# Fitting a minibinder to a halobacterial RiPP protein

The binder covers a patch of β-strands on the target, together with the loops and helical segments around it. Aromatic and aliphatic side chains in this patch offer places to pack, and nearby charged residues offer salt bridges. The target is a CGCGG family rSAM-modified RiPP protein from Halobacteria, possibly one domain of it, and the binder is a helical protein of 69 residues.

Target sequence: MTTDSRPADHDRETPDSATDRVHDTSWSANLEHPRHAADRDLVVSEAVAAVEHTTAGHHVNLVTHGDHGHPETYLYDALAERFDGVAYEYVEQCGCGGHVTRVYVE

Starting binder sequence: SLFGFTLEEWKEIFRAILEKNGKDPAMAQHKFQRFIRKVAGSLLTDEEEDRLVNDPMDEFRPVIEEALQ

Folding the sequences together gives this model.
Amino acid sequence: MTTDSRPADHDRETPDSATDRVHDTSWSANLEHPRHAADRDLVVSEAVAAVEHTTAGHHVNLVTHGDHGHPETYLYDALAERFDGVAYEYVEQCGCGGHVTRVYVE
Amino acid sequence: SLFGFTLEEWKEIFRAILEKNGKDPAMAQHKFQRFIRKVAGSLLTDEEEDRLVNDPMDEFRPVIEEALQ
């Protein structure tokens, strides 16, 4: 009884993207790749995915591409809309130009 | 070896970054990714860079646990 309960599970077991993988510890999601510079909506969607895939009791640092400016102008409203009562704080702008926002998942 | 480093050397690099960043594993991971980008340059796709950073975190777990004791 090994084949019919496994093929579908195996098709979805190994996501290609770090933001689609479940993280059971606190981590940082890199959202400052060249593809993110070209697409602010992608930054938002991957930030949401990163939070969704962070285990309760941990946090994720969202490192957003500097070309989109401070994340308070476009990201934080989206996070508050998708996650009721989520706690987050701005941490720093790193030497790379990216902005670091820490999101605490409950 | 990867980019001139063995796995054990990569673990030591991560441990050094972890200590330098207040034993904060999430921030250490970010700084580690910055280090990889510096040594690899444009040799990696975005996806390869992310996998290189995120896949070994299970192997780095004992280093993190030791540092937090």

All structures and binding changes described here come from computation, with no laboratory measurement behind them.

In the starting model, the binder's helix 2 lies against the strands, touching target Trp27, Asn30, His59 and Val63. Acidic residues on its helix 3 meet target His33, Arg35 and Arg21. Each trial makes one or two substitutions in the current lead, the best design so far, and is judged against it.

## Helix 1, outside the contact patch

Trial 1 makes K20E in helix 1, where the binder's Lys20 has no stable contact with the target. The substitution is predicted to weaken binding. Glu20 finds no partner either, although binder Arg37 gains a hydrogen bond to target His33. These contacts do not explain the decline.

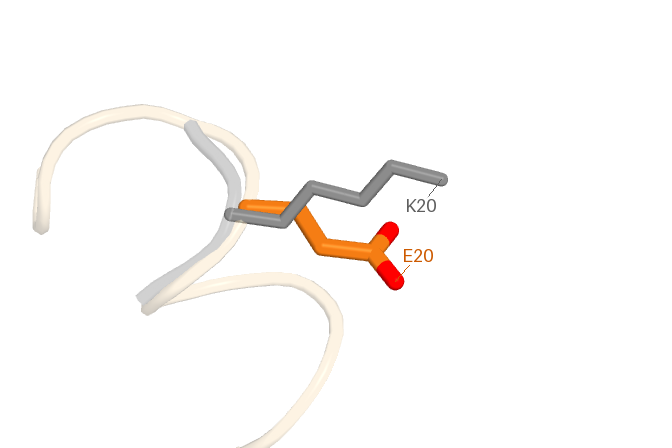
K20E is shown with the old side chain in gray and the new one in orange; target residues, blue in close-ups, are too distant to appear here. Dashes in these pictures mark polar contacts in a single prediction; only those that persist from model to model count as bonds in the text.

## Helix 2 against the target's strands

Trial 2 tests A26L. The binder's Ala26 nestles against target Ser26, Trp27 and His59 and forms a backbone hydrogen bond to Ser28. Predicted binding weakens sharply, and the binder can no longer be placed reliably. Leucine probably needs more room than this close approach allows.

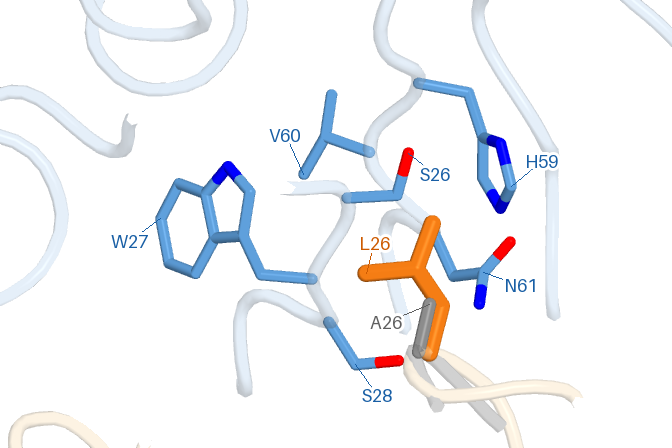
A26L is laid onto the earlier design's pose, among target Ser26, Trp27, Ser28, His59, Val60 and Asn61.

Trial 3 makes A26V, replacing the same alanine beside target Ser26, Trp27 and His59. Valine is also predicted to weaken binding greatly, and no dependable pose emerges. Even two extra methyl groups may crowd the site, especially on a side chain that branches next to the backbone.

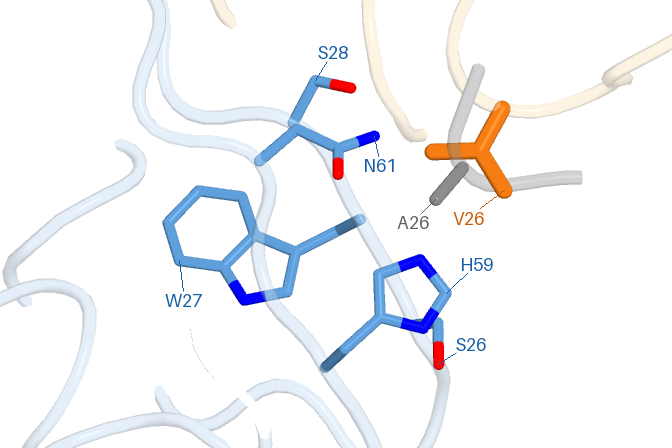
A26V appears beside target Ser26, Trp27, Ser28, His59 and Asn61.

Trial 4 combines Q29Y and R34T. Binder Gln29 rests on target Trp27 and hydrogen-bonds to the backbone of Ser28, while binder Arg34 pairs with target Glu32 and touches Cys96. The result is a large predicted weakening, with the binder's position left uncertain. Tyrosine cannot copy glutamine's amide, and threonine lacks arginine's reach and charge, so either could be responsible.

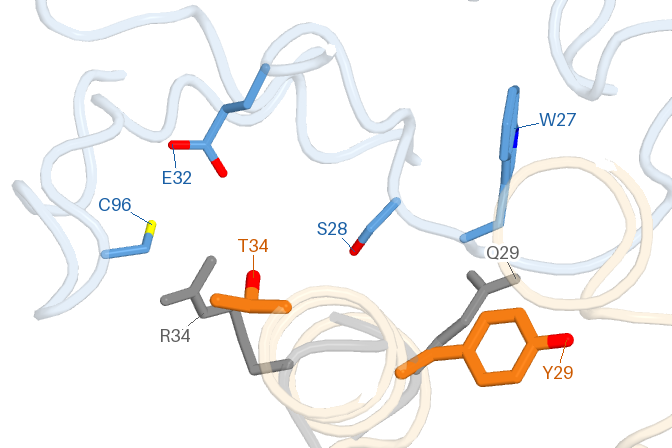
Q29Y and R34T are shown with target Trp27, Ser28, Glu32 and Cys96.

Trial 5 pairs Q33P in helix 2 with N54A in helix 3. Binder Gln33 lies against target Asn30, and binder Asn54 against target Ala18. Together the substitutions are predicted to weaken binding. Neither new residue keeps a lasting contact, and the binder shifts: its Asp24 gains hydrogen bonds to target His59 and Asn61, while its Arg34 leaves target Cys96 and its Asp46 leaves target His33. Proline may distort the helix, but its effect cannot be separated from that of N54A.

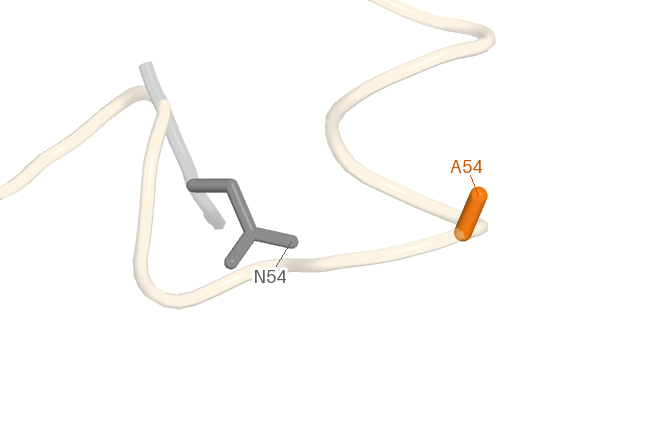
N54A is shown with the old binder laid onto the new pose and no target residue near enough to draw.

## Helix 3 beside target His33 and Arg35

Trial 6 introduces D50R. Binder Asp50 packs against and hydrogen-bonds to target His33, and forms a salt bridge with Arg35. Binding is predicted to weaken severely, and the model settles on no reliable arrangement. The likely cause is that a long, positive side chain now faces the target's arginine, turning attraction into repulsion.

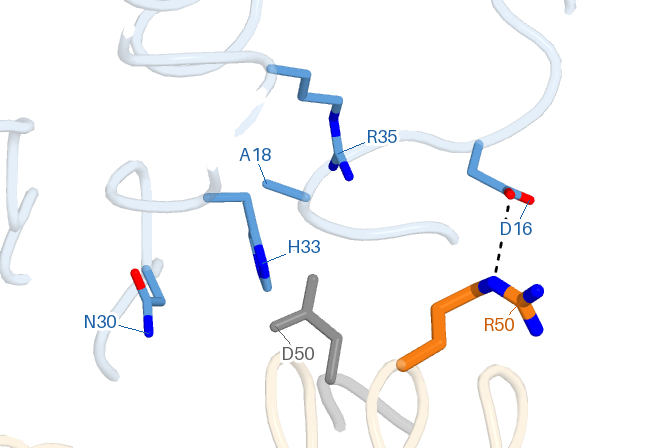
D50R is drawn with target Asp16, Ala18, Asn30, His33 and Arg35.

Trial 7 makes E47Q, removing the charge from binder Glu47, another salt-bridge partner of target Arg35. Predicted binding is essentially unchanged, so the starting design remains the current lead. Gln47 lies against target Pro15 and Asp16 instead. The lost bridge may be dispensable because binder Asp46 and Asp50 also engage that arginine, or the new packing may compensate.

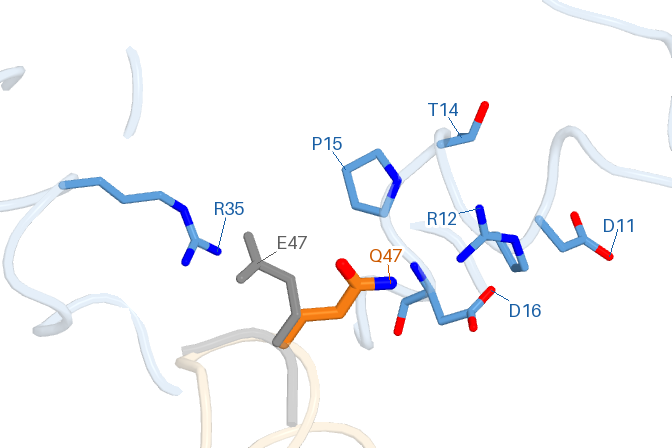
E47Q appears with target Asp11, Arg12, Thr14, Pro15, Asp16 and Arg35.

## The binder's N-terminal loop

Trial 8 tests L2P at binder Leu2, a loop residue with no persistent target contact. The substitution is predicted to strengthen binding, and this variant becomes the current lead. Pro2 also stays off the target, but binder Glu49 now packs against target His33. Proline restricts backbone motion and might influence how the helices settle, though no contact at this position accounts for the gain.

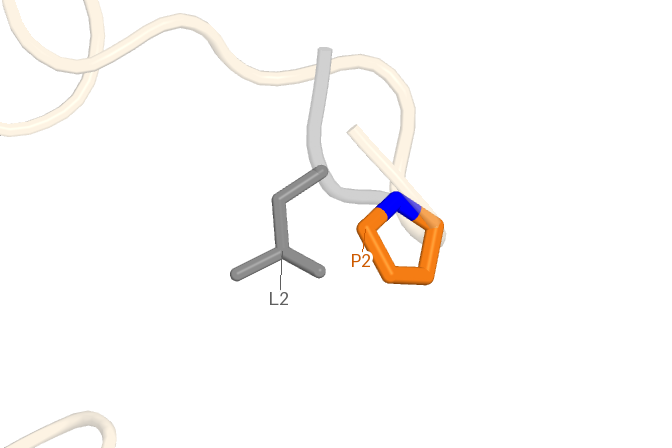
L2P is shown with the old binder laid onto the new pose and no target residue within drawing range.

## The surface from target Ser26 to Arg35

Trial 9 applies A26H and Q29I. In the current lead, binder Ala26 touches target Ser26 and Trp27, binder Gln29 touches that same tryptophan, and both hydrogen-bond to target Ser28. A steep weakening of binding is predicted, without a trustworthy pose. Histidine may be too bulky, and isoleucine's side chain cannot form a hydrogen bond; the trial does not distinguish these explanations.

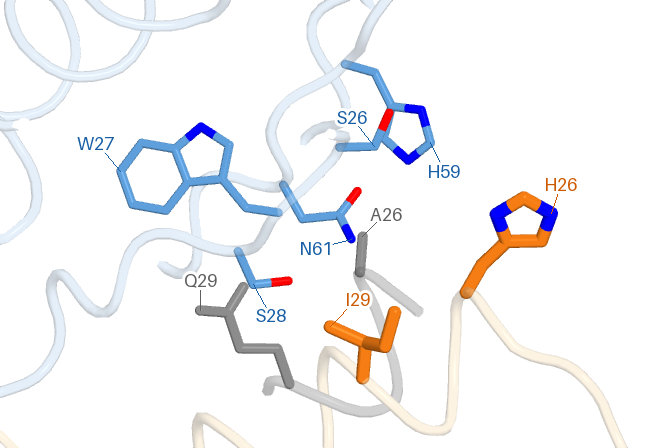
A26H and Q29I are laid onto the earlier design's pose beside target Ser26, Trp27, Ser28, His59 and Asn61.

Trial 10 combines A26T, at the alanine next to target Ser26 and Trp27, with H30F, where binder His30 leans on target Val63. This pair is predicted to weaken binding greatly. Thr26 keeps alanine's contacts and adds hydrogen bonds to target His59, Asn61 and Arg102, while Phe30 touches target Val63 and Cys94. Binder Met27 gains packing too, but binder Gln29 loses its hold on target Trp27 and Ser28, and binder Glu47 leaves target Asp16. Making room for the larger residues may cost more than their new contacts return.

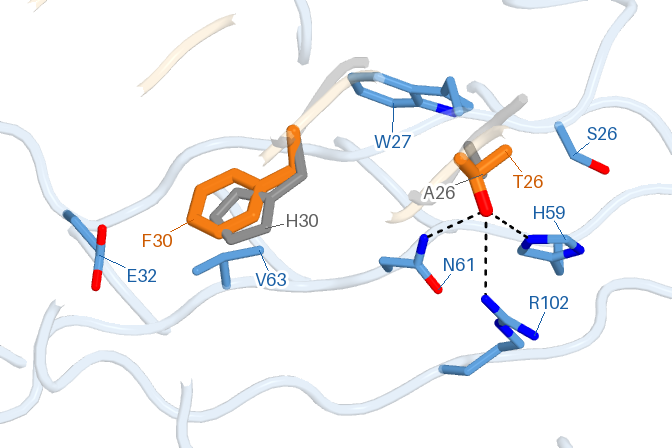
A26T and H30F are shown among target Ser26, Trp27, Glu32, His59, Asn61, Val63 and Arg102.

Trial 11 makes R37Y in helix 2, where the current lead's Arg37 hydrogen-bonds to target His33. Modelled binding becomes much weaker. Tyr37 only grazes target Asn30 and His33. Binder Asp46 loses its packing against that histidine, binder Asp50 loses its hydrogen bond to it, and binder Glu47 parts from target Asp16. A rigid ring in place of flexible arginine seems to unsettle the neighboring helix as well.

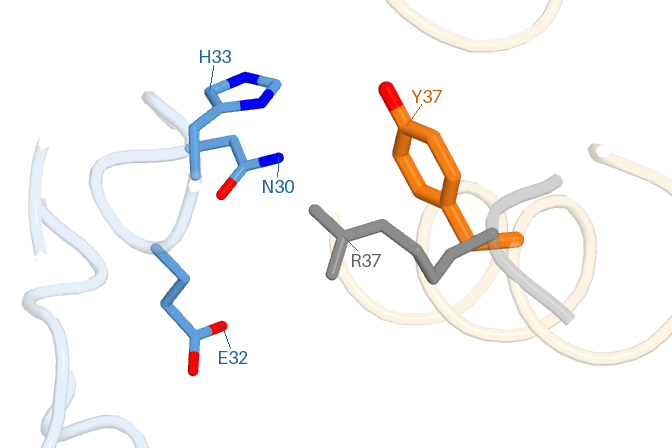
R37Y is drawn beside target Asn30, Glu32 and His33.

Trial 12 makes two substitutions that preserve charge, R34K and D50E. Binder Arg34 contacts target Glu32 and Cys96, and binder Asp50 contacts target His33 and Arg35. The combination is predicted to weaken binding. Lys34 retains both of arginine's interactions, whereas Glu50 holds no stable contact, and binder Gln29, Glu47 and Glu49 lose packing. Glutamate's extra length is a plausible cause, although neither substitution is tested alone.

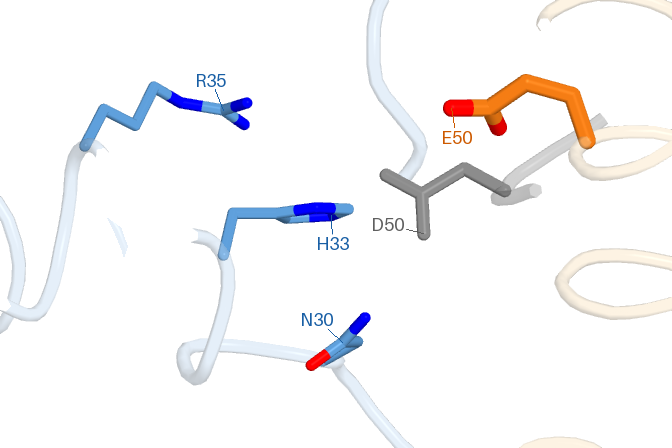
D50E appears with target Asn30, His33 and Arg35.

Trial 13 joins Q29Y with D46E. Binder Gln29 engages target Trp27 and Ser28, while binder Asp46 hydrogen-bonds to and packs against target His33 and pairs with Arg35. The prediction is for far weaker binding, with no well-defined placement. Both variants containing Tyr29 behave this way, which casts suspicion on it, but each carries a second substitution at the interface.

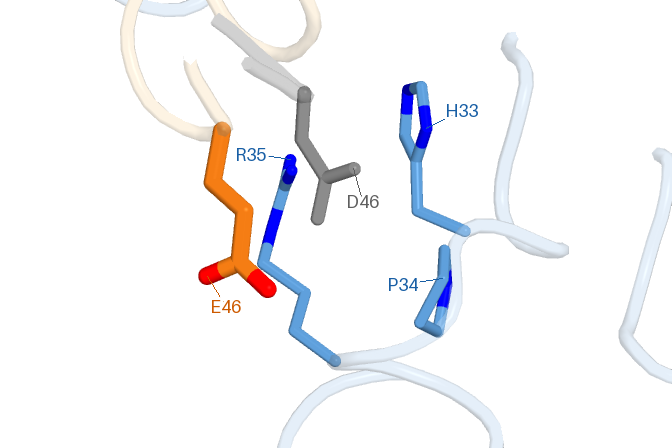
D46E is laid onto the earlier design's pose next to target His33, Pro34 and Arg35.

## Around the rim of the interface

Trial 14 tests S42D in a binder loop and E59D in helix 3. Neither Ser42 nor Glu59 touches the target consistently. The pair is predicted to strengthen binding, and both join Pro2 in the current lead. The new aspartates also lack steady partners, and binder Asn54 loses a backbone hydrogen bond to target Arg21. The contacts leave this improvement unexplained.

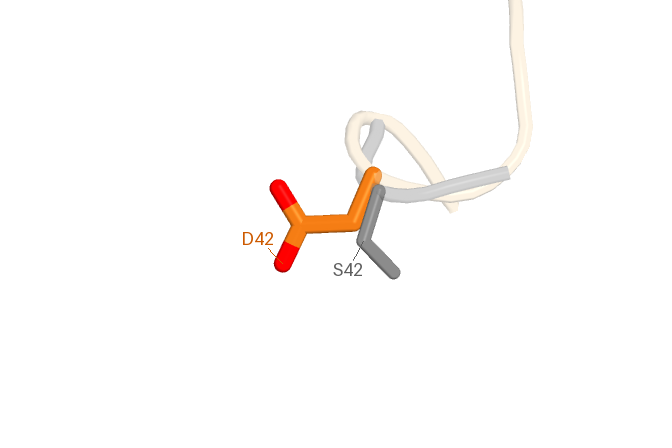
S42D is shown with no target residue close enough to draw.

Trial 15 combines K20E in helix 1 with P56Y in helix 3, replacing binder residues that have no regular target contact. Predicted binding strengthens, and both substitutions are carried forward. Neither Glu20 nor Tyr56 engages the target; binder Gln29 gains packing against target Ser28, while binder Glu49 lets go of target Asn30 and His33. Replacing proline may let helix 3 settle differently. K20E alone is unfavorable in trial 1, which points toward P56Y, but the background has changed and the credit remains uncertain.

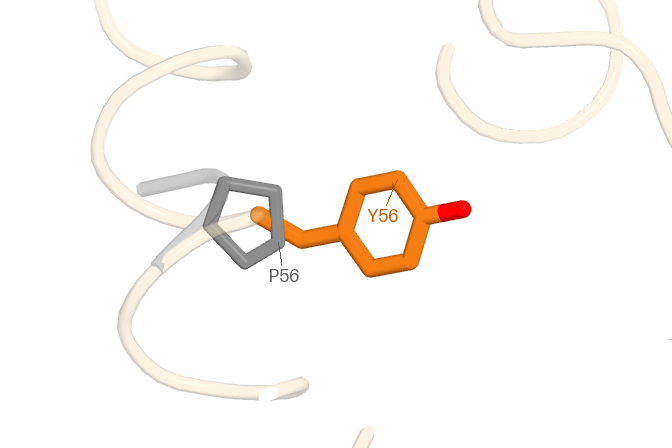
P56Y is shown with no target residue in drawing range.

Trial 16 makes D24N and R51S. The binder's loop residue Asp24 forms a salt bridge with target Arg102, while its Arg51 merely brushes target Pro15. These substitutions are predicted to weaken binding greatly. Asn24 makes only glancing contact with target His59 and Arg102, Ser51 still skims target Pro15, and the salt bridge from binder Lys31 to target Glu92 disappears. Losing the negative charge at position 24 is a likely explanation, though R51S may contribute.

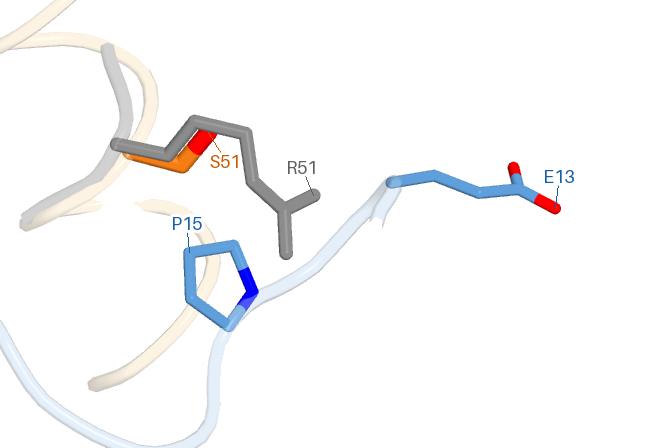
R51S is drawn with target Glu13 and Pro15.

## The interface as a whole

The best design is the one from trial 15, carrying L2P, K20E, S42D, P56Y and E59D. It is predicted to bind much more strongly than the starting design, and its interface is modelled with confidence.

Final binder sequence: SPFGFTLEEWKEIFRAILEENGKDPAMAQHKFQRFIRKVAGDLLTDEEEDRLVNDYMDDFRPVIEEALQ

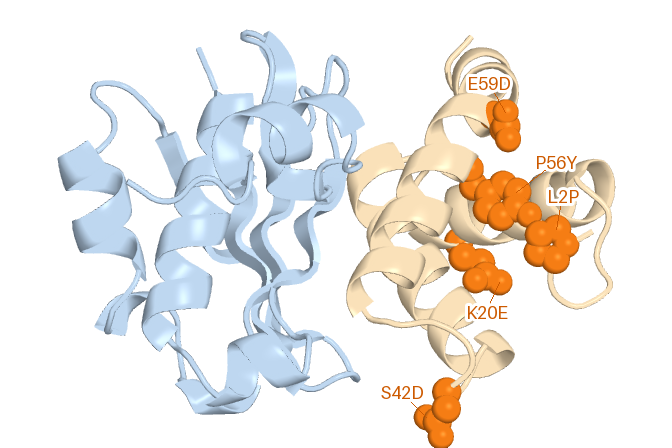
The final complex is shown with the target in pale blue, the binder in pale orange and the side chains that differ from the start as orange spheres.

Against the target's strands, the predictions favor a very small side chain at binder position 26, where alanine fits beside target Ser26, Trp27 and His59. They also favor keeping binder Gln29, which both packs against target Trp27 and hydrogen-bonds to the backbone of Ser28. Binder His30, Gln33 and Arg34 extend the packing to target Val63, Asn30 and Cys96, respectively.

Around this patch, the favored design supplies complementary charges: binder Asp24 meets target Arg102, binder Lys31 meets target Glu92, binder Asp55 and Asp58 meet target Arg21, and binder Arg61 meets the target's own Asp24. Short acidic side chains at binder positions 46 and 50 suit the region of target His33 and Arg35, while position 47 tolerates neutral glutamine.

The predictions argue against enlarging binder Ala26, reversing the charge of Asp50 or replacing Arg37 with tyrosine. Paired substitutions add less certain warnings against replacing binder Gln29, lengthening Asp46 or Asp50, neutralizing Asp24 or placing proline within helix 2. Every retained substitution lies at a position without stable target contact, so the predictions favor preserving the contact residues and varying the scaffold around them.